Fitting a minibinder to an arginine-rich face of a PadR domain

Arginine and lysine present a binder with a mixed problem: their charged tips need water or polar partners, while their long stems can pack against nonpolar groups. This site, on a PadR N-terminal domain-containing transcription regulator from Actinomycetes, spread such residues across helices, strands and a loop, among tyrosines and glutamates. All structures and binding outcomes here were computed, and none came from an assay.

Target sequence: MTLQTMLVLEEMLSDPAKRRYGLELCEKTRQPSGTIYPILARLEREFGWIERRKESAAEHLAEGRRARYYYTLTEKGALRARAALDRAERSRGPAANLRPATS

Starting binder, 91 residues: MSKIVRETLNKVKNYPIGDYYEPSEDNEKELKELKEMYELIKDSYKILKKYGGKEEEQTIKTMAWQLEDLKEMIEESKEIIRLKKAGLINQ

The predicted pose of the binder on its target:
Amino acid sequence: MTLQTMLVLEEMLSDPAKRRYGLELCEKTRQPSGTIYPILARLEREFGWIERRKESAAEHLAEGRRARYYYTLTEKGALRARAALDRAERSRGPAANLRPATS
Amino acid sequence: MSKIVRETLNKVKNYPIGDYYEPSEDNEKELKELKEMYELIKDSYKILKKYGGKEEEQTIKTMAWQLEDLKEMIEESKEIIRLKKAGLINQ
Repeated sequence: MTLQTMLVLEEMLSDPAKRRYGLELCEKTRQPSGTIYPILARLEREFGWIERRKESAAEHLAEGRRARYYYTLTEKGALRARAALDRAERSRGPAANLRPATS
Repeated sequence: MSKIVRETLNKVKNYPIGDYYEPSEDNEKELKELKEMYELIKDSYKILKKYGGKEEEQTIKTMAWQLEDLKEMIEESKEIIRLKKAGLINQ
């Protein structure tokens, strides 16, 4: 699992019930959209750790725009992401035991 | 990795991708930008399919997913424009 993917999972796990938007995840992990999209697409389509949904018609049509996609962790995804982050931490040794900066 | 593959990946990395592109109230500008992104990803996909190696296999796969998503976003953007011109939603 790449560092880029771990940063996304750590952010989503900081508030697992929160709806996440692609631009938000780019900003919070300080990663460009070209890096974030492949990560989210794999987490959704390959691993099933996140779900992708669209905003309701009432929300986006009132603003005269197309719907945004948003993402949430599945129950499986939350458990598996925690396990994967724990394994990555153990395999790196003491210098890799960095605490997340996010609250 | 060949030079053309490296240059292609750098170009894609630096261009905004549709799923994370913020929807705009300027619908004509949005549609134009989505079409430009679609063409960039389509051209990049072809280059990687022809010249890429094993290291690019996952990238090629995600580009195929991205092209599907961009087609949908383009049609959704066109539909918003159509609805506004027909007076069915507010401008």

Each mutant was built on and compared with the incumbent, the best design so far. Residues belong to the binder unless marked as the target's.

Checked in silico, D19E/E25K/Q58Y looked like an upgrade and became the incumbent. Loop residue K25 packed against target E63, where E25 had found no steady partner, so removing a like charge may have helped. Y58, in helix 4, lay against target R42 as glutamine had, and E19 stayed peripheral.

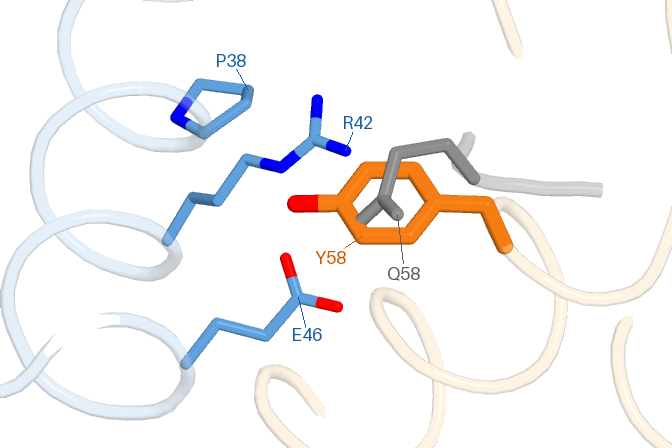
Q58Y beside target P38, R42 and E46, with the old side chain gray, the new one orange and target residues blue. In every panel, a dashed line is a polar contact in that particular model; the discussion ignores those that don't recur across predictions.

The predicted effect of P23L/N27M/I80F on affinity was strongly detrimental. Loop residue P23 had nestled against target R65, R66 and R68; leucine held none of them. M27, in helix 3, lost asparagine's hydrogen bond to the target G64 backbone. F80 added target L61 and G64 to its neighbors, but the binder shifted.

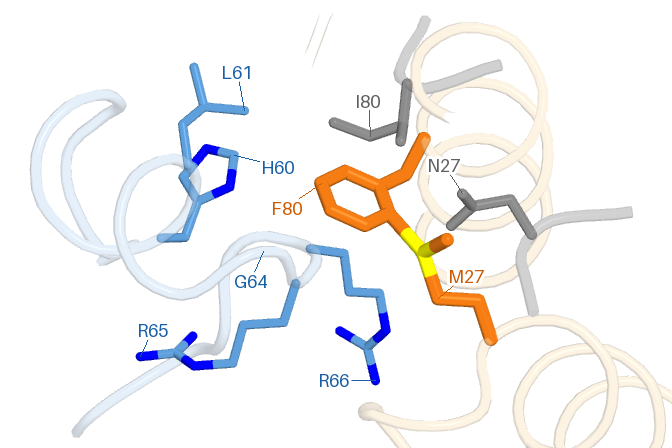
I80F and N27M near target L61, G64, R65 and R66.

I41L/Q66E/E76S was predicted to favor binding and was carried forward. S76, in helix 4, replaced a salt bridge to target K54 with a hydrogen bond and still touched target R66. Positions 41 and 66 had no steady target contact before or after, so the contacts did not explain the gain.

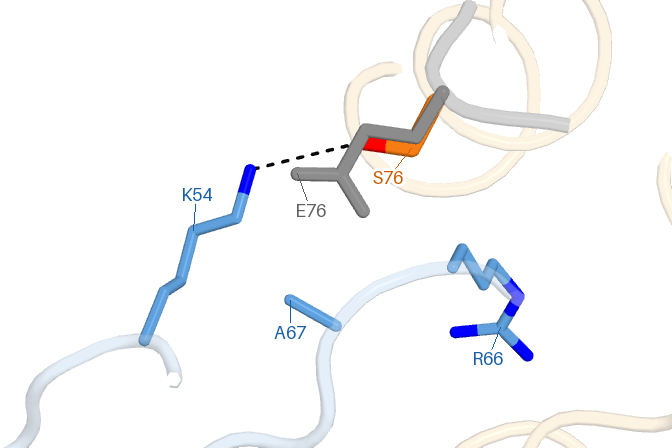
E76S with target K54, R66 and A67.

The E22D/N27A/E72G variant lost much of its predicted affinity. The shorter D22 still touched target L23 but lost hydrogen bonds to its backbone and to target Y37. A27 let go of target G64. Glycine removed E72's salt bridge to target K54 and hydrogen bond to target Y69, and may also have weakened helix 4.

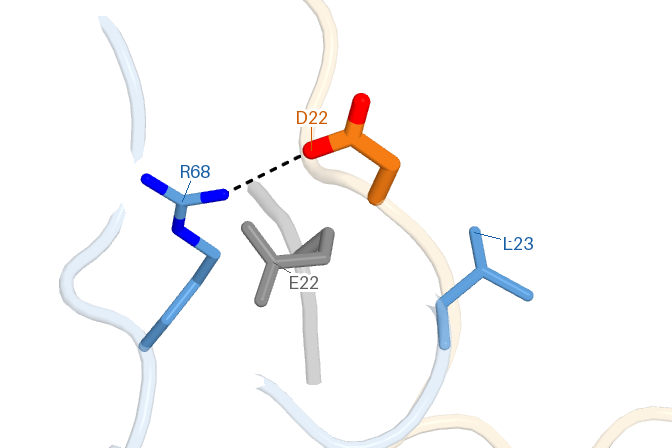
E22D near target L23 and R68, with the old binder laid onto the new pose.

In silico, N27Q/D69Y/Q91M looked like a major downgrade, and the binder could not be placed reliably. D69 had bridged target R45 and R52 from helix 4, a role that bulky, neutral tyrosine would fill poorly. Q27 lengthened the side chain that had bonded to target G64, while terminal Q91 had no steady contact to lose.

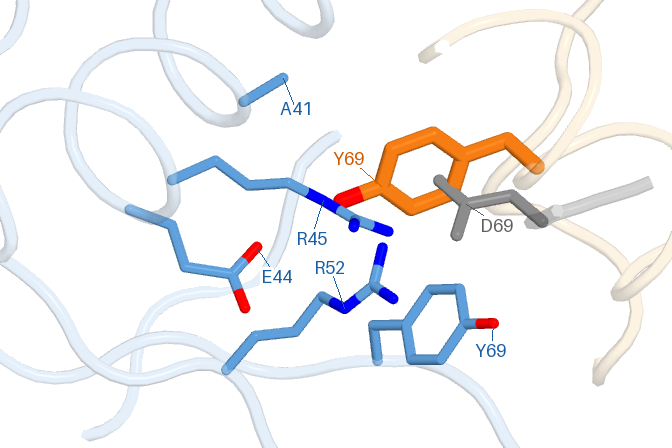
D69Y near target R45 and R52, with the variant laid onto the earlier pose.

For N27Y/E30N/I89M, the expected effect on affinity was severely detrimental, again without a trustworthy pose. Asparagine removed the charge with which E30, in helix 3, had paired with target R66. The other substitutions replaced the partners of target G64 and L61, so the damage could not be apportioned.

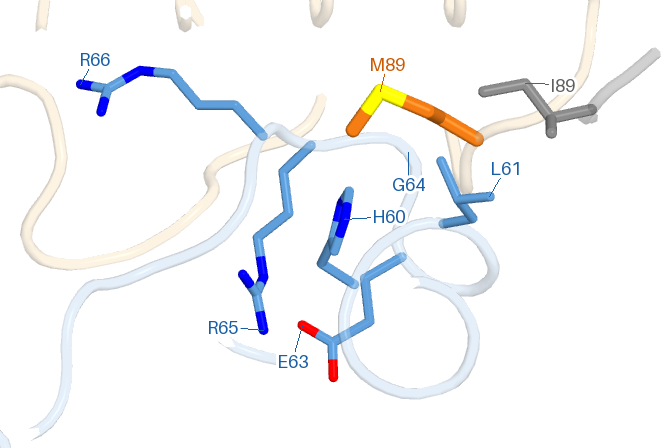
I89M near target H60, L61 and G64, with the variant laid onto the earlier pose.

Y20F/Y58E/T62I favored binding in the model and became the incumbent. E58 formed a salt bridge with target R42, though it traded tyrosine's hydrogen bond to target E46 for an uncomfortable like-charge approach. One helical turn along, I62 packed on target P38, a nonpolar ring that threonine had not steadily engaged. F20 kept the backbone hydrogen bond to target R66, which needed no hydroxyl.

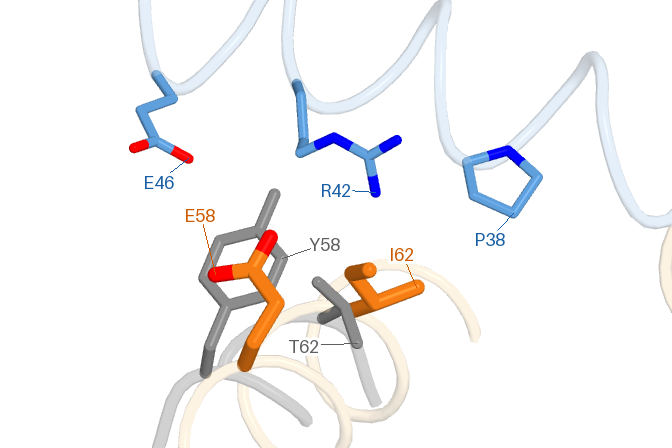
Y58E and T62I with target P38, R42 and E46.

The E22W/E58I/M73D variant was predicted to lose affinity sharply. W22 added packing on target R68, and D73, in helix 4, gained a salt bridge to target R66. However, I58 could only pack on target R42, and the bonds from F20 to target R66 and E72 to target K54 disappeared. The new contacts apparently did not compensate.

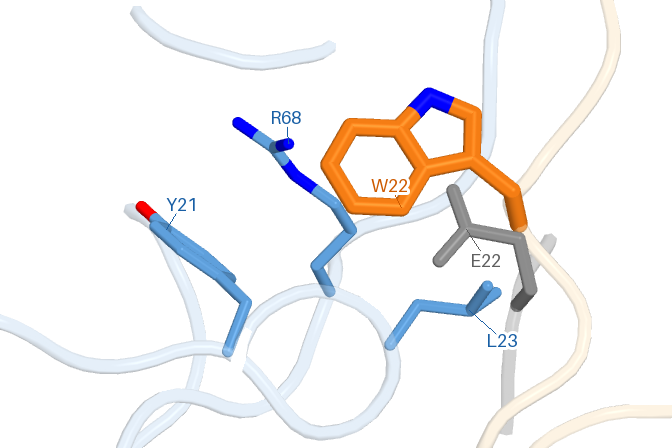
E22W among target Y21, L23 and R68.

Checked computationally, P23I/K61S/N90S looked like a steep downgrade. I23 touched target R65 and R68 but lost target R66, and the binder shifted, as it had in the leucine mutant. Proline's rigid ring may have shaped this loop. S61 gave up lysine's salt bridge to target E46, while position 90 stayed marginal.

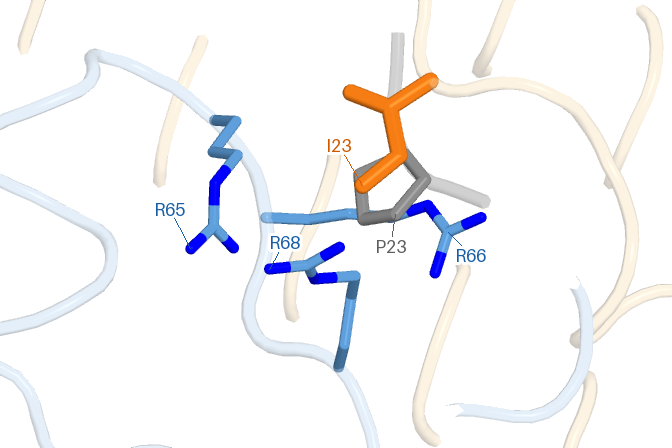
P23I beside target R65, R66 and R68, with the old binder laid onto the new pose.

The modelled effect of G18R/W65F/E72Q on affinity was very detrimental. From helix 4, W65 had covered target A41, R42 and R45; the smaller phenylalanine lost target R42, though it gained a backbone hydrogen bond to target Y37. Neutral Q72 only grazed target K54 and Y69, and R18 found no firm partner.

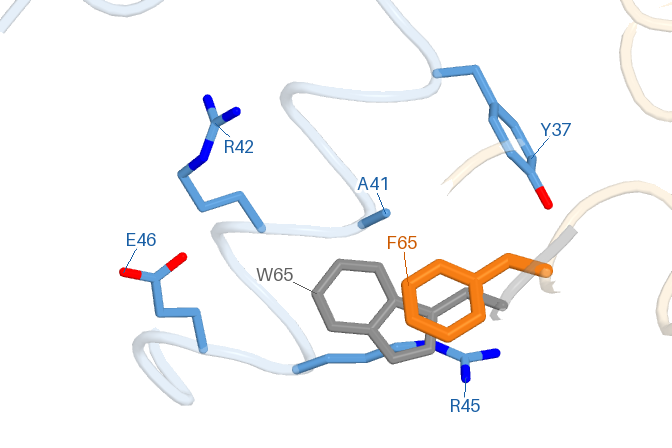
W65F with target Y37, A41, R42 and R45.

F20L/K61R/E66R was predicted to disfavor binding. L20, in helix 2, lost the backbone bond to target R66, suggesting that an aromatic ring helped position the main chain. R61 kept the positive charge but not the salt bridge to target E46. The binder's new R66 engaged target Y37, seemingly too little in return.

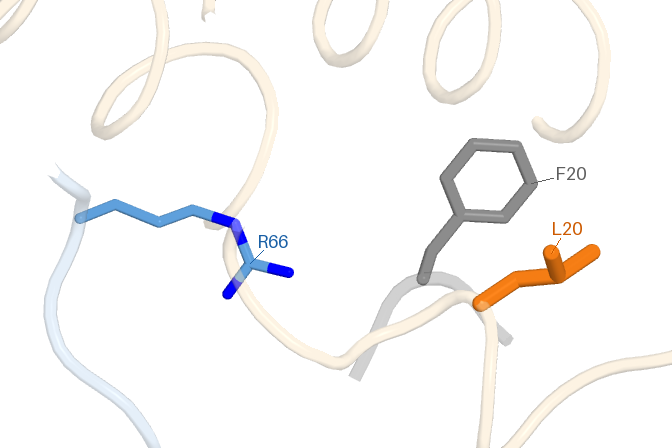
F20L beside target R66.

The S24E/I62S/M73Q variant lost substantial affinity in the prediction. S62 still touched target P38, but offered less nonpolar surface. Q73 exchanged methionine's packing on target R66 for a hydrogen bond and leaned on target Y69, from which Y21 withdrew. E24 found no steady partner.

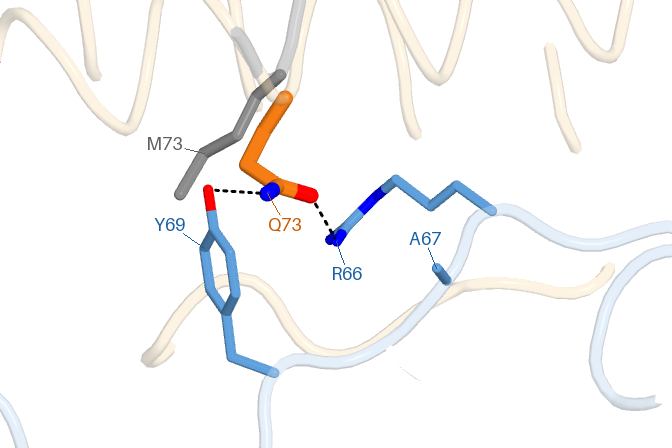
M73Q with target R66, A67 and Y69.

In silico, E19F/W65K/E72K looked like a large downgrade. K65 retained only target R45 of tryptophan's partners, and K72 lost both target K54 and Y69. Each put positive charge toward a basic patch, plausibly causing the binder's shift. F19 merely brushed target Y37.

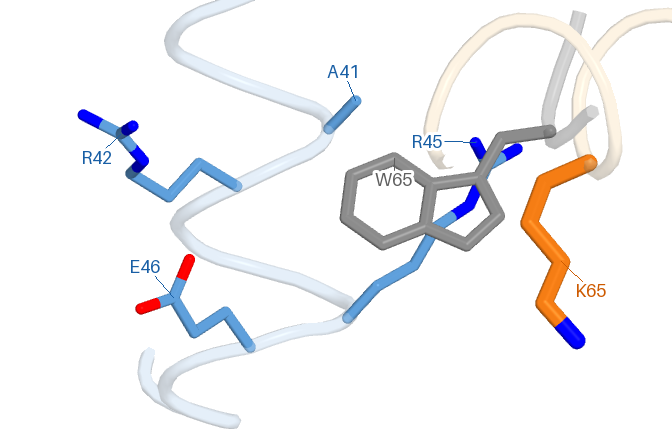
W65K near target A41, R42, R45 and E46.

The computed effect of G18R/E30Y/L83Y on affinity was heavily detrimental, with no dependable pose. Y30 removed the charge that had met target R66. G18 and L83 had scarcely touched the target, though larger residues there might have crowded the interface or the fold.

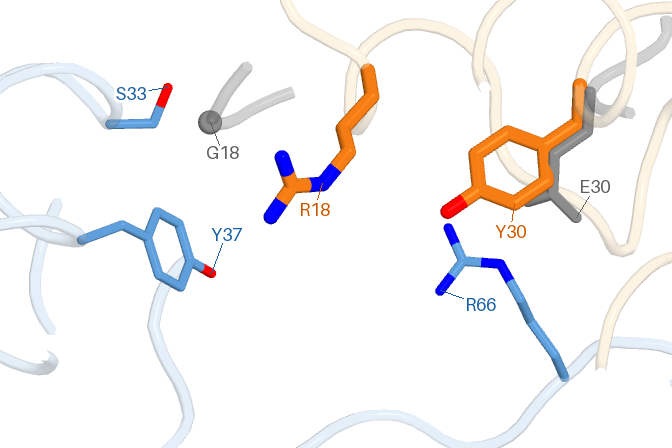
G18R and E30Y near target S33, Y37 and R66, with the variant laid onto the earlier pose.

N27E/W65F/M73L strongly disfavored binding in the model, and its placement was uncertain. Unlike asparagine, charged glutamate could not donate a hydrogen bond to the target G64 backbone. F65 shrank the ring that had covered target A41, R42 and R45, and L73 introduced branching where methionine had met target R66.

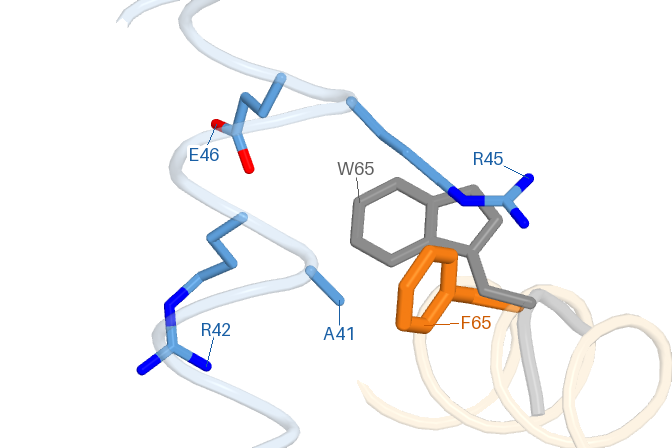
W65F near target A41, R42 and R45, with the variant laid onto the earlier pose.

The E30D/E72G/I80F variant was expected to lose a great deal of affinity. D30 preserved the salt bridge to target R66, pointing suspicion at the other substitutions. G72 abandoned the bonds to target K54 and Y69. F80 moved off target R66 toward target L61 and G64, and K84 lost its hold on target G64.

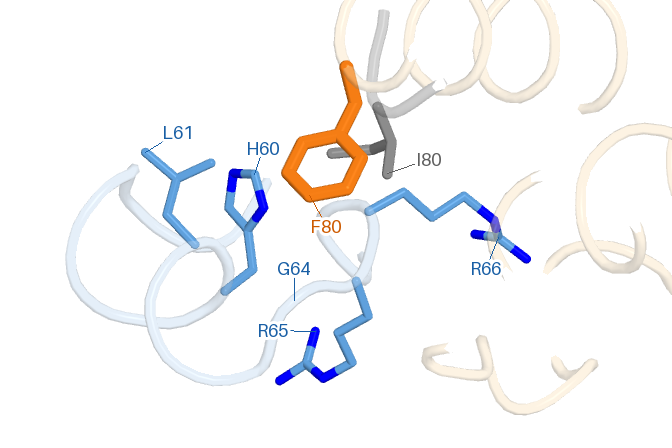
I80F with target L61, G64, R65 and R66.

Checked in silico, L34D/W65T/S77E looked like a severe downgrade. Small T65 lost tryptophan's broad packing, the binder shifted, and Y21 left target Y37 and Y69. E77 gained a salt bridge to target R66, apparently not enough, while D34 remained at the fringe.

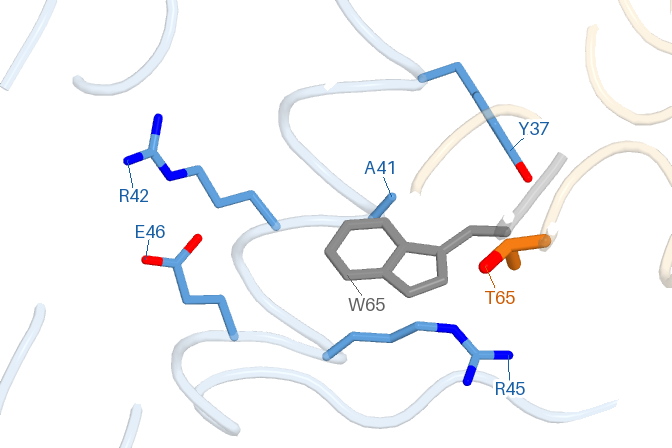
W65T near target Y37, A41, R42 and R45.

The best design was therefore the last incumbent, carrying D19E/Y20F/E25K/I41L/Q58E/T62I/Q66E/E76S relative to the start. Its predicted binding was far better than the starting binder's, and its interface was modelled with confidence.

Final binder: MSKIVRETLNKVKNYPIGEFYEPSKDNEKELKELKEMYELLKDSYKILKKYGGKEEEETIKIMAWELEDLKEMIESSKEIIRLKKAGLINQ

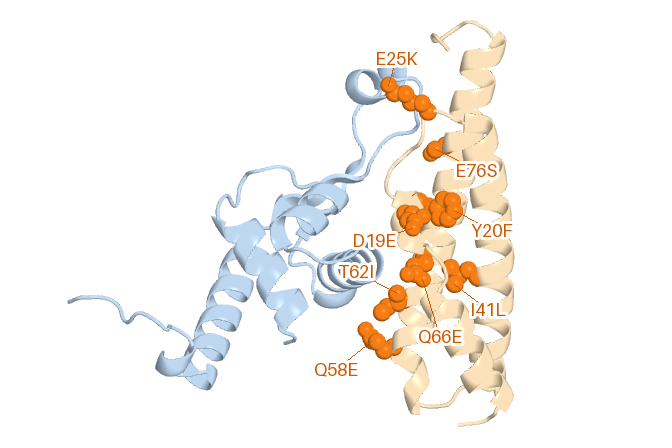
The final complex, target pale blue and binder pale orange, with side chains that differ from the start as orange spheres.

Because substitutions always came together, the lessons for single positions remained inferences. Along helix 4, the predictions favored acids facing the target's basic residues: E58 at target R42, E68 and D69 at target R45, D69 also at target R52, and E72 at target K54. K61 answered target E46. Between these charges they favored nonpolar packing, with I62 on target P38 and the broad ring of W65 across target A41, R42 and R45.

Around the target's arginine-rich loop, they favored an aromatic residue at 20, proline at 23, asparagine at 27 for the target G64 backbone, and an acid at 30 with M73 and I80 against target R66. Nearby, Y21 packed on target Y37 and Y69.

The predictions argued against shrinking W65, removing the negative charge at 30, 69 or 72, replacing P23 or N27, and enlarging I80. Mutants that added salt bridges to target R66 while disturbing established contacts also fared poorly.